# Side-chain changes in a minibinder for very short patch repair endonuclease

The starting design is a 64-residue, three-helix minibinder set against very short patch repair endonuclease, a DNA repair enzyme from Pseudomonadota. The structures and outcomes that follow are computed from a structural model, so they are plausible but have not been measured.

Target sequence: MADNVDTATRSRMMAGVKGADTKPELFLRKALHREGLRYRLGGSALPGKPDLVFPSRSAVVFVHGCFWHRHGCSYFKWPTTNKQFWEDKLNANVARDKRAKLALKKLGWTVFEVWECALRKNNYALPNPTIDRLSKKLLQR

Starting design: NYAEELENRAKYEEAKDYLRGFADFGYIDEKVLEELIKEWDGSDSYEKAYNKADALMEIIAEAF

Computed backbone of the complex, before any changes:
């Protein structure tokens, strides 16, 4: 990692970085709760640390940012600079996602993946067909 | 040279676009980002501005 910034500037950068509660995640939580689906936050003991856990339904939900998980949608574009860094980073994330999903399935979990673009396309409004389908599947468990 | 400065400007603009998208997604505080961009916009060269923007992109990647 190249550290081309002074300590004070780096500290300010790091202080601004958020590790949880992304916009798609907060929107999805509100929508599912409205449908009566009771989730637990943070599967920190589970492979891949799923964003939402439904223990009584043996189900987990990942909320994926389309850039960071290298989605095949129009919201993903490779940066034109620093290409080796981004290729290595994003391909490693995809590999990590695959391993986590496999491990969760081996443990008996049903794994759902919700992509940012599916929520963003109508500016995080309800009704949302992706949320409706997910809710139906979860309620059937 | 002029070609290099134009390339560095394009790199800087691309980096800012990604960073603003990250802020909109919720990966970084919008107020913090815009304060940093204001400082970077005052840099002596687009090369310096880009290097700082790239440093932030890599810091965010470490968290992810």
């Amino acid at each position: 990692m190249a550290d081309n910034v002074d300590t004070a500037t780096r500290s300010r950068m790091m202080a601004g970085v958020k590790g949880a509660d992304t916009k798609p995640e907060l929107f999805l939580r509100k929508a599912l709760h409205r449908e009566g689906l009771r989730y637990r936050l943070g599967g920190s003991a589970l492979p891949g640390k799923p964003d939402l856990v439904f223990p009584s339904r043996s189900a987990v939900v990942f909320v994926h940012g389309c850039f960071w998980h290298r989605h095949g949608c129009s919201y993903f574009k490779w940066p034109t600079t620093n290409k080796q860094f981004w290729e290595d980073k994003l391909n490693a994330n995809v590999a990590r996602d695959k391993r986590a999903k496999l491990a969760l399935k081996k443990l008996g979990w049903t794994v759902f993946e919700v992509w940012e673009c599916a929520l963003r396309k109508n500016n995080y409004a309800l009704p949302n067909p992706t949320i409706d389908r997910l809710s139906k599947k979860l309620l059937q468990r | 040279n002029y070609a290099e400065e134009l390339e560095n400007r394009a790199k800087y603009e691309e980096a800012k676009d990604y960073l603003r998208g990250f802020a909109d997604f919720g990966y970084i505080d919008e107020k913090v980002l815009e304060e940093l961009i204001k400082e970077w916009d005052g840099s002596d060269s687009y090369e310096k501005a880009y290097n700082k923007a790239d440093a932030l992109m890599e810091i965010i990647a470490e968290a992810f």

On the binder's first helix, Y18 and F22 rest against target F67, while F25 lies by target P24 and E116. The following loop forms backbone hydrogen bonds with target G16 and K18. The third helix runs from target M13 to the aromatic group of target W68, F85 and W86. Each step is compared with the reference, the best design so far.

## Step 1: E14F

Phenylalanine at position 14, in the first helix, scores below the reference and is dropped. The glutamate hydrogen-bonds to target T80 and its backbone, and touches target P79. The ring only leans on T80. A bulky group unable to make those bonds may be a poor match for this polar edge.

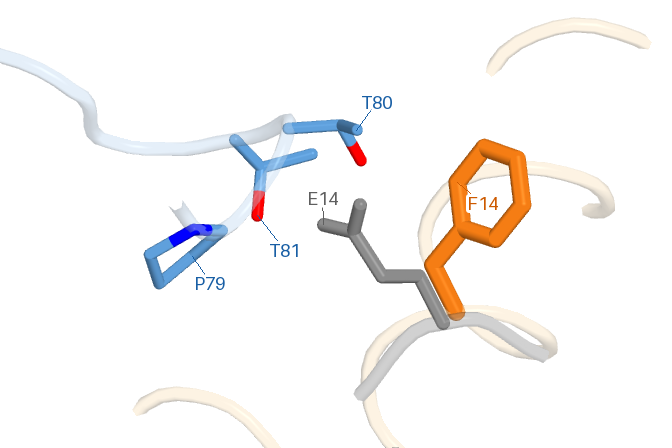
E14F beside target P79, T80 and T81, with the old side chain gray, the new one orange and target residues blue. Only one of the repeated predictions is pictured each time, with dashes for its possible hydrogen bonds; only those that persist from model to model count as bonds in the text.

## Step 2: A61M

The calculation strongly disfavors A61M, in the third helix, so alanine stays. Its methyl group sits among target W68, F85, W86 and K89. Methionine loses the F85 contact and the backbone hydrogen bond to K89, which suggests there is little room for a longer side chain.

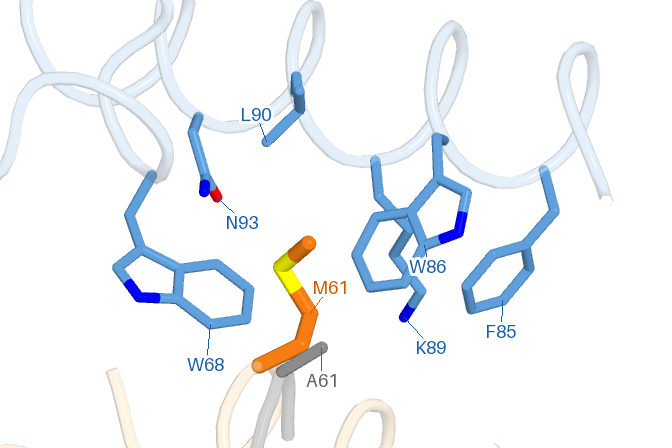
A61M among target W68, F85, W86 and K89.

## Step 3: F22G

F22G comes out far behind in the prediction and is discarded. The phenylalanine reaches from the first helix to target F67 and W68, whereas glycine only grazes W68. Lost aromatic packing is the likely cost, and glycine also tends to destabilize helices.

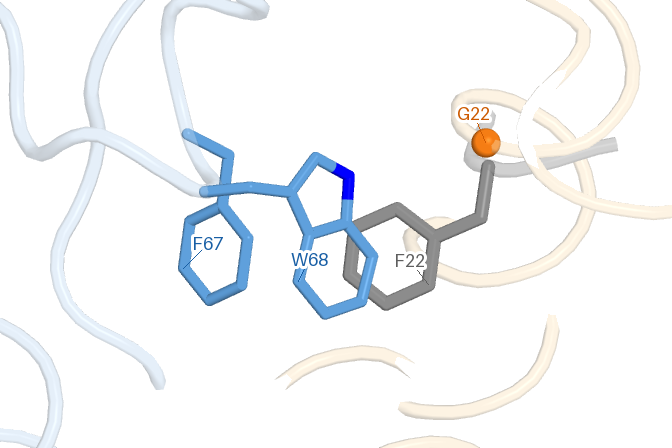
F22G next to target F67 and W68.

## Step 4: E39Y and E58W

Together, E39Y and E58W score about level with the reference, and neither is kept. In the second helix, Y39 gives up a salt bridge to target R12. In the third, W58 stays on target F85 but trades a hydrogen bond to target N82 for contact with target M1. Either these polar links matter little or the new packing offsets their loss.

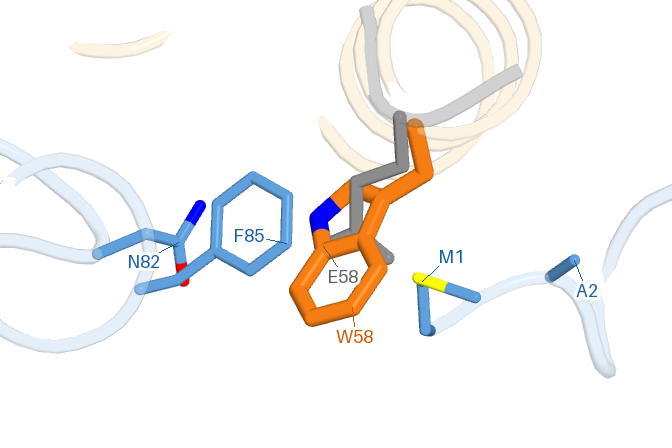
E58W with target M1, A2, N82 and F85.

## Step 5: F64Q

The predicted effect of F64Q is positive, and this design becomes the reference. At the binder's C-terminus, both residues touch target W68 and form a backbone hydrogen bond to target R96, so the contacts do not explain the gain. A polar side chain may simply suit the chain end.

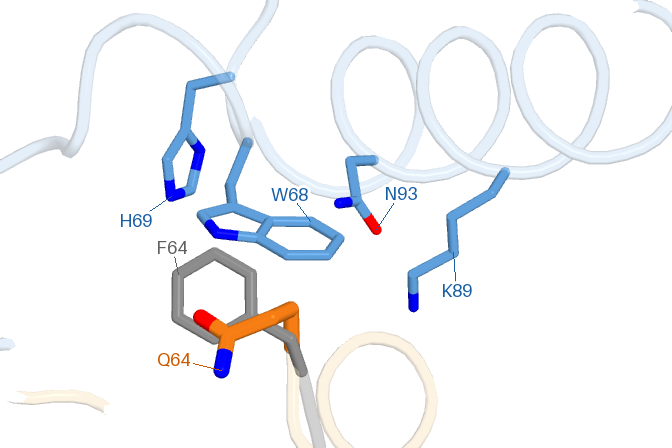
F64Q near target W68, H69, K89 and N93.

## Step 6: E14S, V32W and N51L

Combining E14S, V32W and N51L leaves the prediction essentially unchanged, and the reference stands. Serine loses the hydrogen bonds to target T80. W32, in the second helix, adds contact with target M13, and L51, in the third, settles against target N4. The binder loop loses its hold on target G16. These gains and losses may cancel.

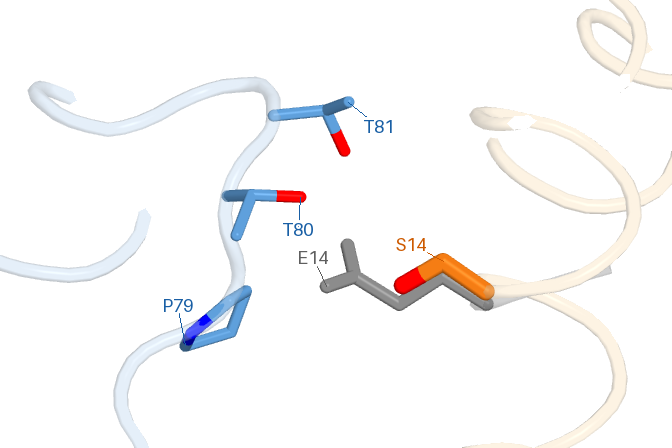
E14S beside target P79, T80 and T81.

## Step 7: D24S, F25H and I28R

The design with D24S, F25H and I28R scores far below the reference and is set aside. These positions span the end of the first helix and the loop. In the reference, D24 pairs with target K23, F25 lies against target P24 and E116, and I28 touches target G16. The variant cannot be placed reliably on the target, so its contacts are unknown, and no single change can be blamed.

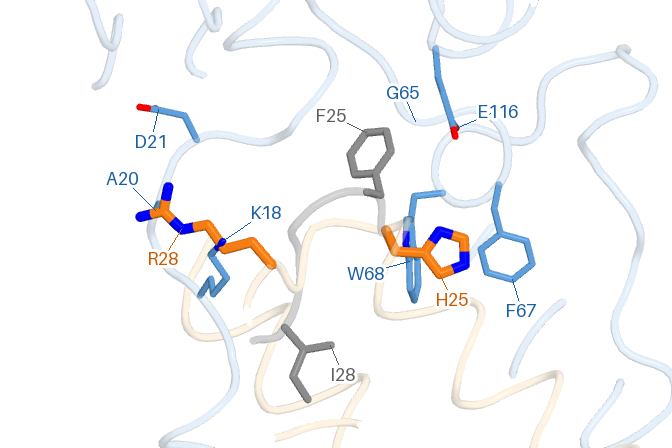
F25H and I28R, with the variant laid onto the earlier design's pose, near target K18, D21, W68 and E116.

## Step 8: K52L and D54T

With K52L and D54T in the third helix, the binder is predicted to bind more tightly, and both are carried forward. Leucine rests on target M13, which lysine only brushes. Threonine exchanges a hydrogen bond to target N82 for contact with target M1. Elsewhere, binder F22 reaches target W86, while binder Q64 loses its contacts. Nonpolar packing against the methionines plausibly helps, though the two changes are not tested separately.

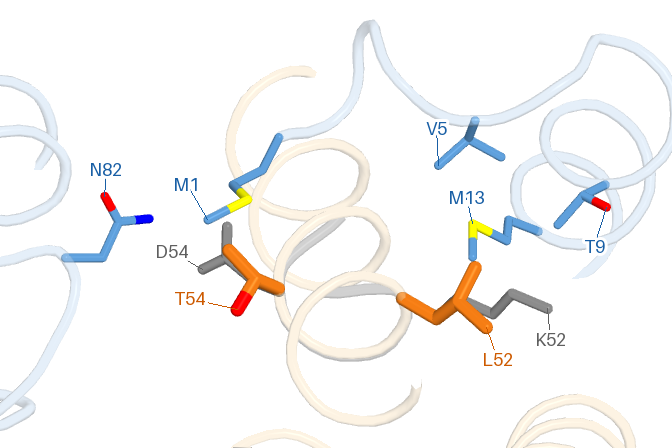
K52L and D54T with target M1, V5, M13 and N82.

## Step 9: N51Q

N51Q comes out behind in the prediction, so asparagine remains. It sits against target M1, which the longer glutamine scarcely meets. Binder Q64 regains its contacts, but F22 loses target W86 and F25 loses target W68, so the cost may be spread across the interface.

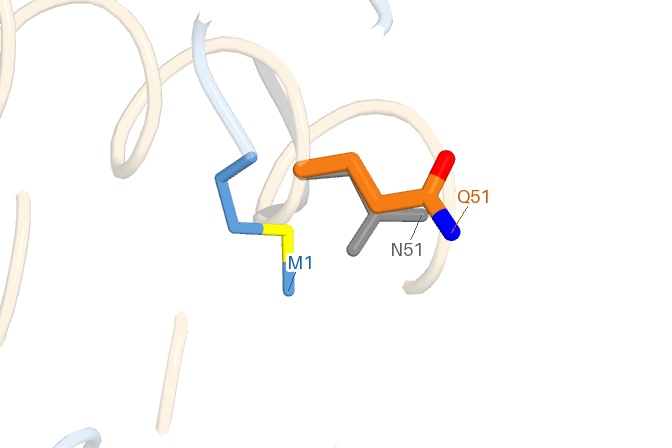
N51Q beside target M1.

## Step 10: A15L, G21I and A63K

The calculation favors A15L, G21I and A63K together, and all three enter the reference. In the first helix, L15 only skims target T81, while I21 meets target Y75 where glycine had no stable contact. In the third, K63 lies along target V17. Binder F25 also gains target Y75, and D24 forms a salt bridge with target R120. The larger side chains probably extend the interface, but their individual shares are unknown.

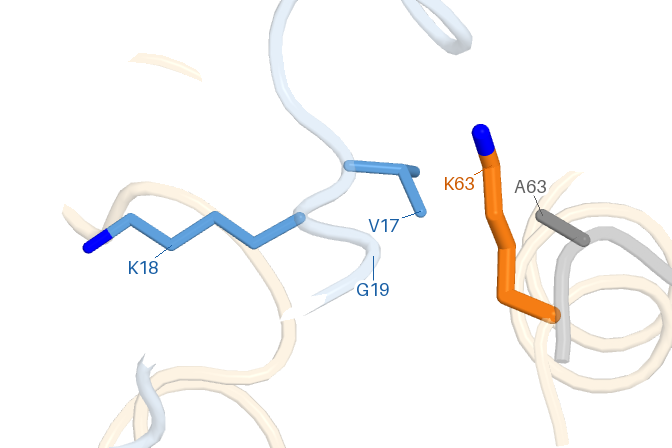
A63K by target V17, K18 and G19.

## Step 11: F25I and Q64V

The predicted effect of F25I with Q64V is strongly negative, and neither is retained. I25 keeps the backbone hydrogen bond to target K23 but loses target Y75 and R120, as do binder I21 and D24, respectively. V64 preserves the glutamine's contacts. The missing ring is therefore the likelier cause, although this step does not isolate it.

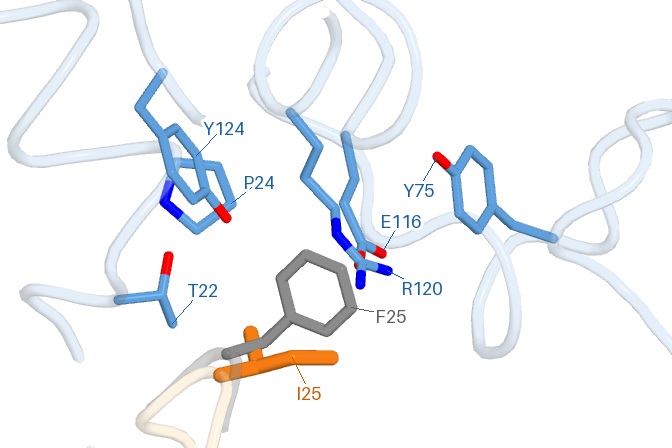
F25I among target P24, Y75, E116 and R120.

## Step 12: E58I

E58I is neutral in the prediction, and glutamate stays. Isoleucine still touches target F85 but loses target M1 and the hydrogen bond to target N82, which now bonds to binder Y50. As in step 4, the glutamate's bond appears replaceable.

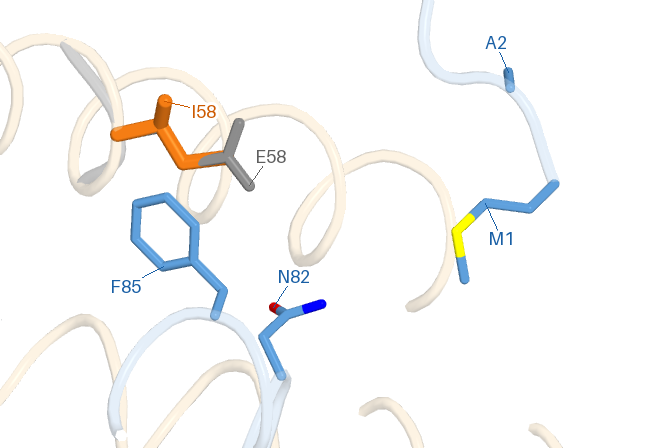
E58I with target M1, A2, N82 and F85.

## Step 13: A61D

The A61D design is predicted to bind much more weakly and is discarded. Aspartate forms salt bridges with target K89 and R96, but the binder shifts and position 61 leaves target W68, F85 and W86. Read alongside A61M, this suggests that the site needs a side chain both small and nonpolar.

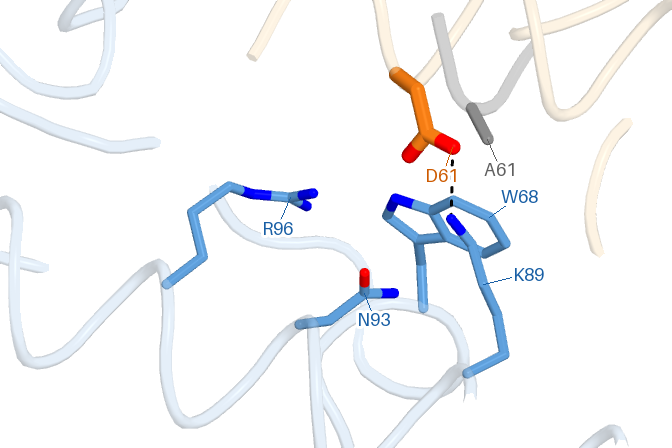
A61D, with the old binder laid onto the new pose, near target W68, K89, N93 and R96.

## Step 14: F22L and Q64N

Pairing F22L with Q64N is disfavored by the calculation, so the reference holds. Leucine keeps target W68 but loses target F67. N64 also keeps W68, while its backbone hydrogen bond moves from target R96 to target N93. Reduced aromatic packing would agree with step 3, but either change could contribute.

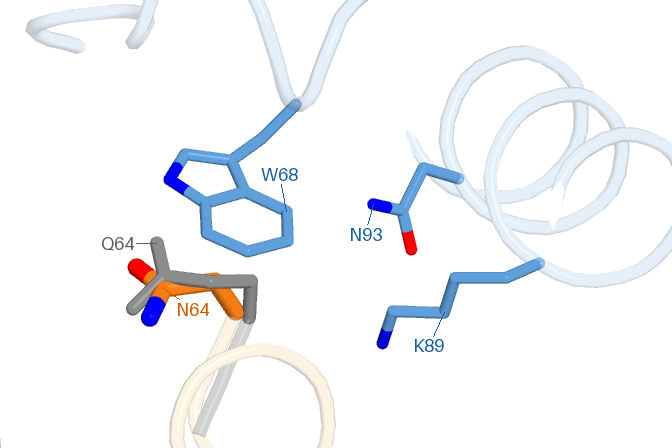
Q64N near target W68, K89 and N93.

## Step 15: E14M, A23S and K63I

The combination of E14M, A23S and K63I roughly ties with the reference and is not adopted. Binder M14 swaps the hydrogen bonds to target T80 for contact with target T81. S23, like alanine, hardly reaches target K23, and I63 adds target G19 to its contact with target V17. As in step 6, the bonds to T80 can be lost without a net penalty when other changes accompany the loss.

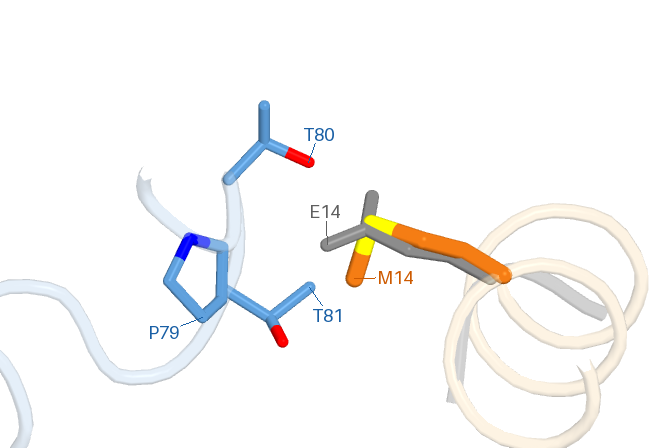
E14M beside target P79, T80 and T81.

## Step 16: V32M, L52N and E58R

V32M, L52N and E58R make little net difference to the prediction, and none is kept. M32 gains target M13, while N52 largely withdraws from target V5 and M13, so one may compensate for the other. Despite its reversed charge, R58 still touches target F85 and hydrogen-bonds to target N82.

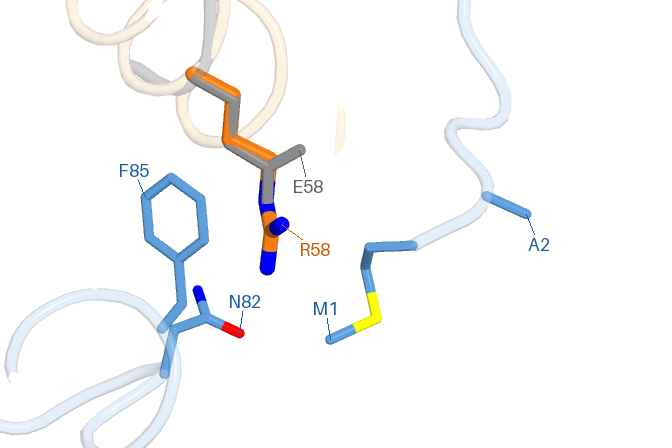
E58R with target M1, A2, N82 and F85.

## Step 17: F22W

Tryptophan at position 22 scores on a par with the reference, so phenylalanine remains. The larger ring keeps target F67 and W68 and adds target W86. Covering the first two seems to be enough, which neither glycine nor leucine manages.

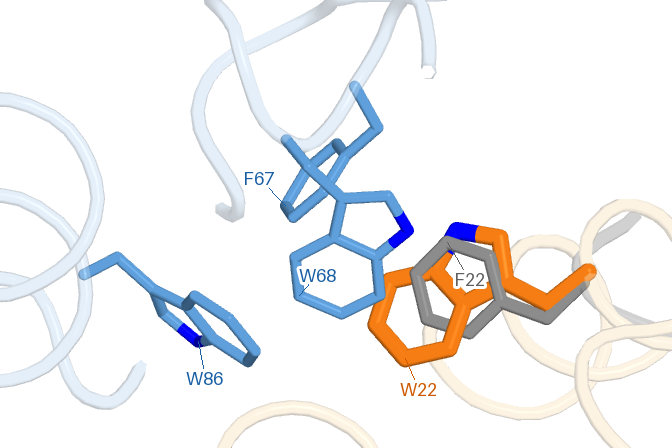
F22W against target F67, W68 and W86.

## The design with A15L, G21I, K52L, D54T, A63K and F64Q

The best design is the one from step 10, which also carries the changes from steps 5 and 8. It scores far above the starting design, and its interface is predicted with confidence.

Final design: NYAEELENRAKYEELKDYLRIFADFGYIDEKVLEELIKEWDGSDSYEKAYNLATALMEIIAEKQ

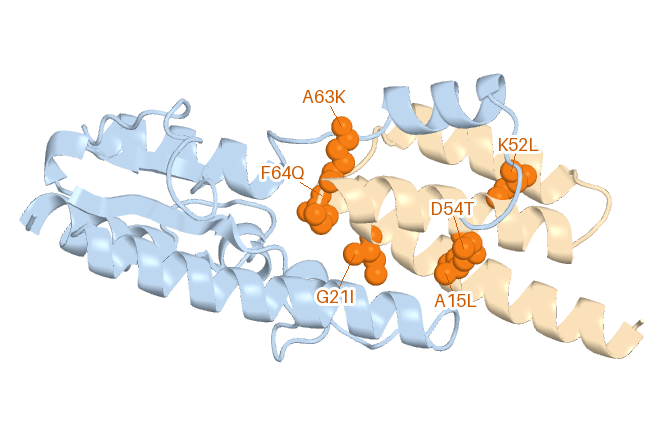
The whole final complex, with the target pale blue, the binder pale orange and side chains that differ from the start as orange spheres.

## What this target wants from a binder

The predictions favor an aromatic ring at binder position 22 to cover target F67 and W68, and a small, nonpolar alanine at 61 among target W68, F85 and W86. They also appear to favor phenylalanine at 25, although it is only replaced alongside other changes. Binder Y18, Y27, I59 and I60 make further contacts but are untested.

Around this core, the favored combinations place nonpolar side chains at 21 and 52, against target Y75 and M13, and a longer side chain at 63, against target V17. Glutamine is preferred to phenylalanine at 64, while position 58 accepts varied chemistry.

The calculation disfavors bulk or negative charge at 61, loss of the ring at 22, phenylalanine at 14 and glutamine at 51. At position 61, even new salt bridges are not predicted to make up for lost packing against the target's aromatic residues.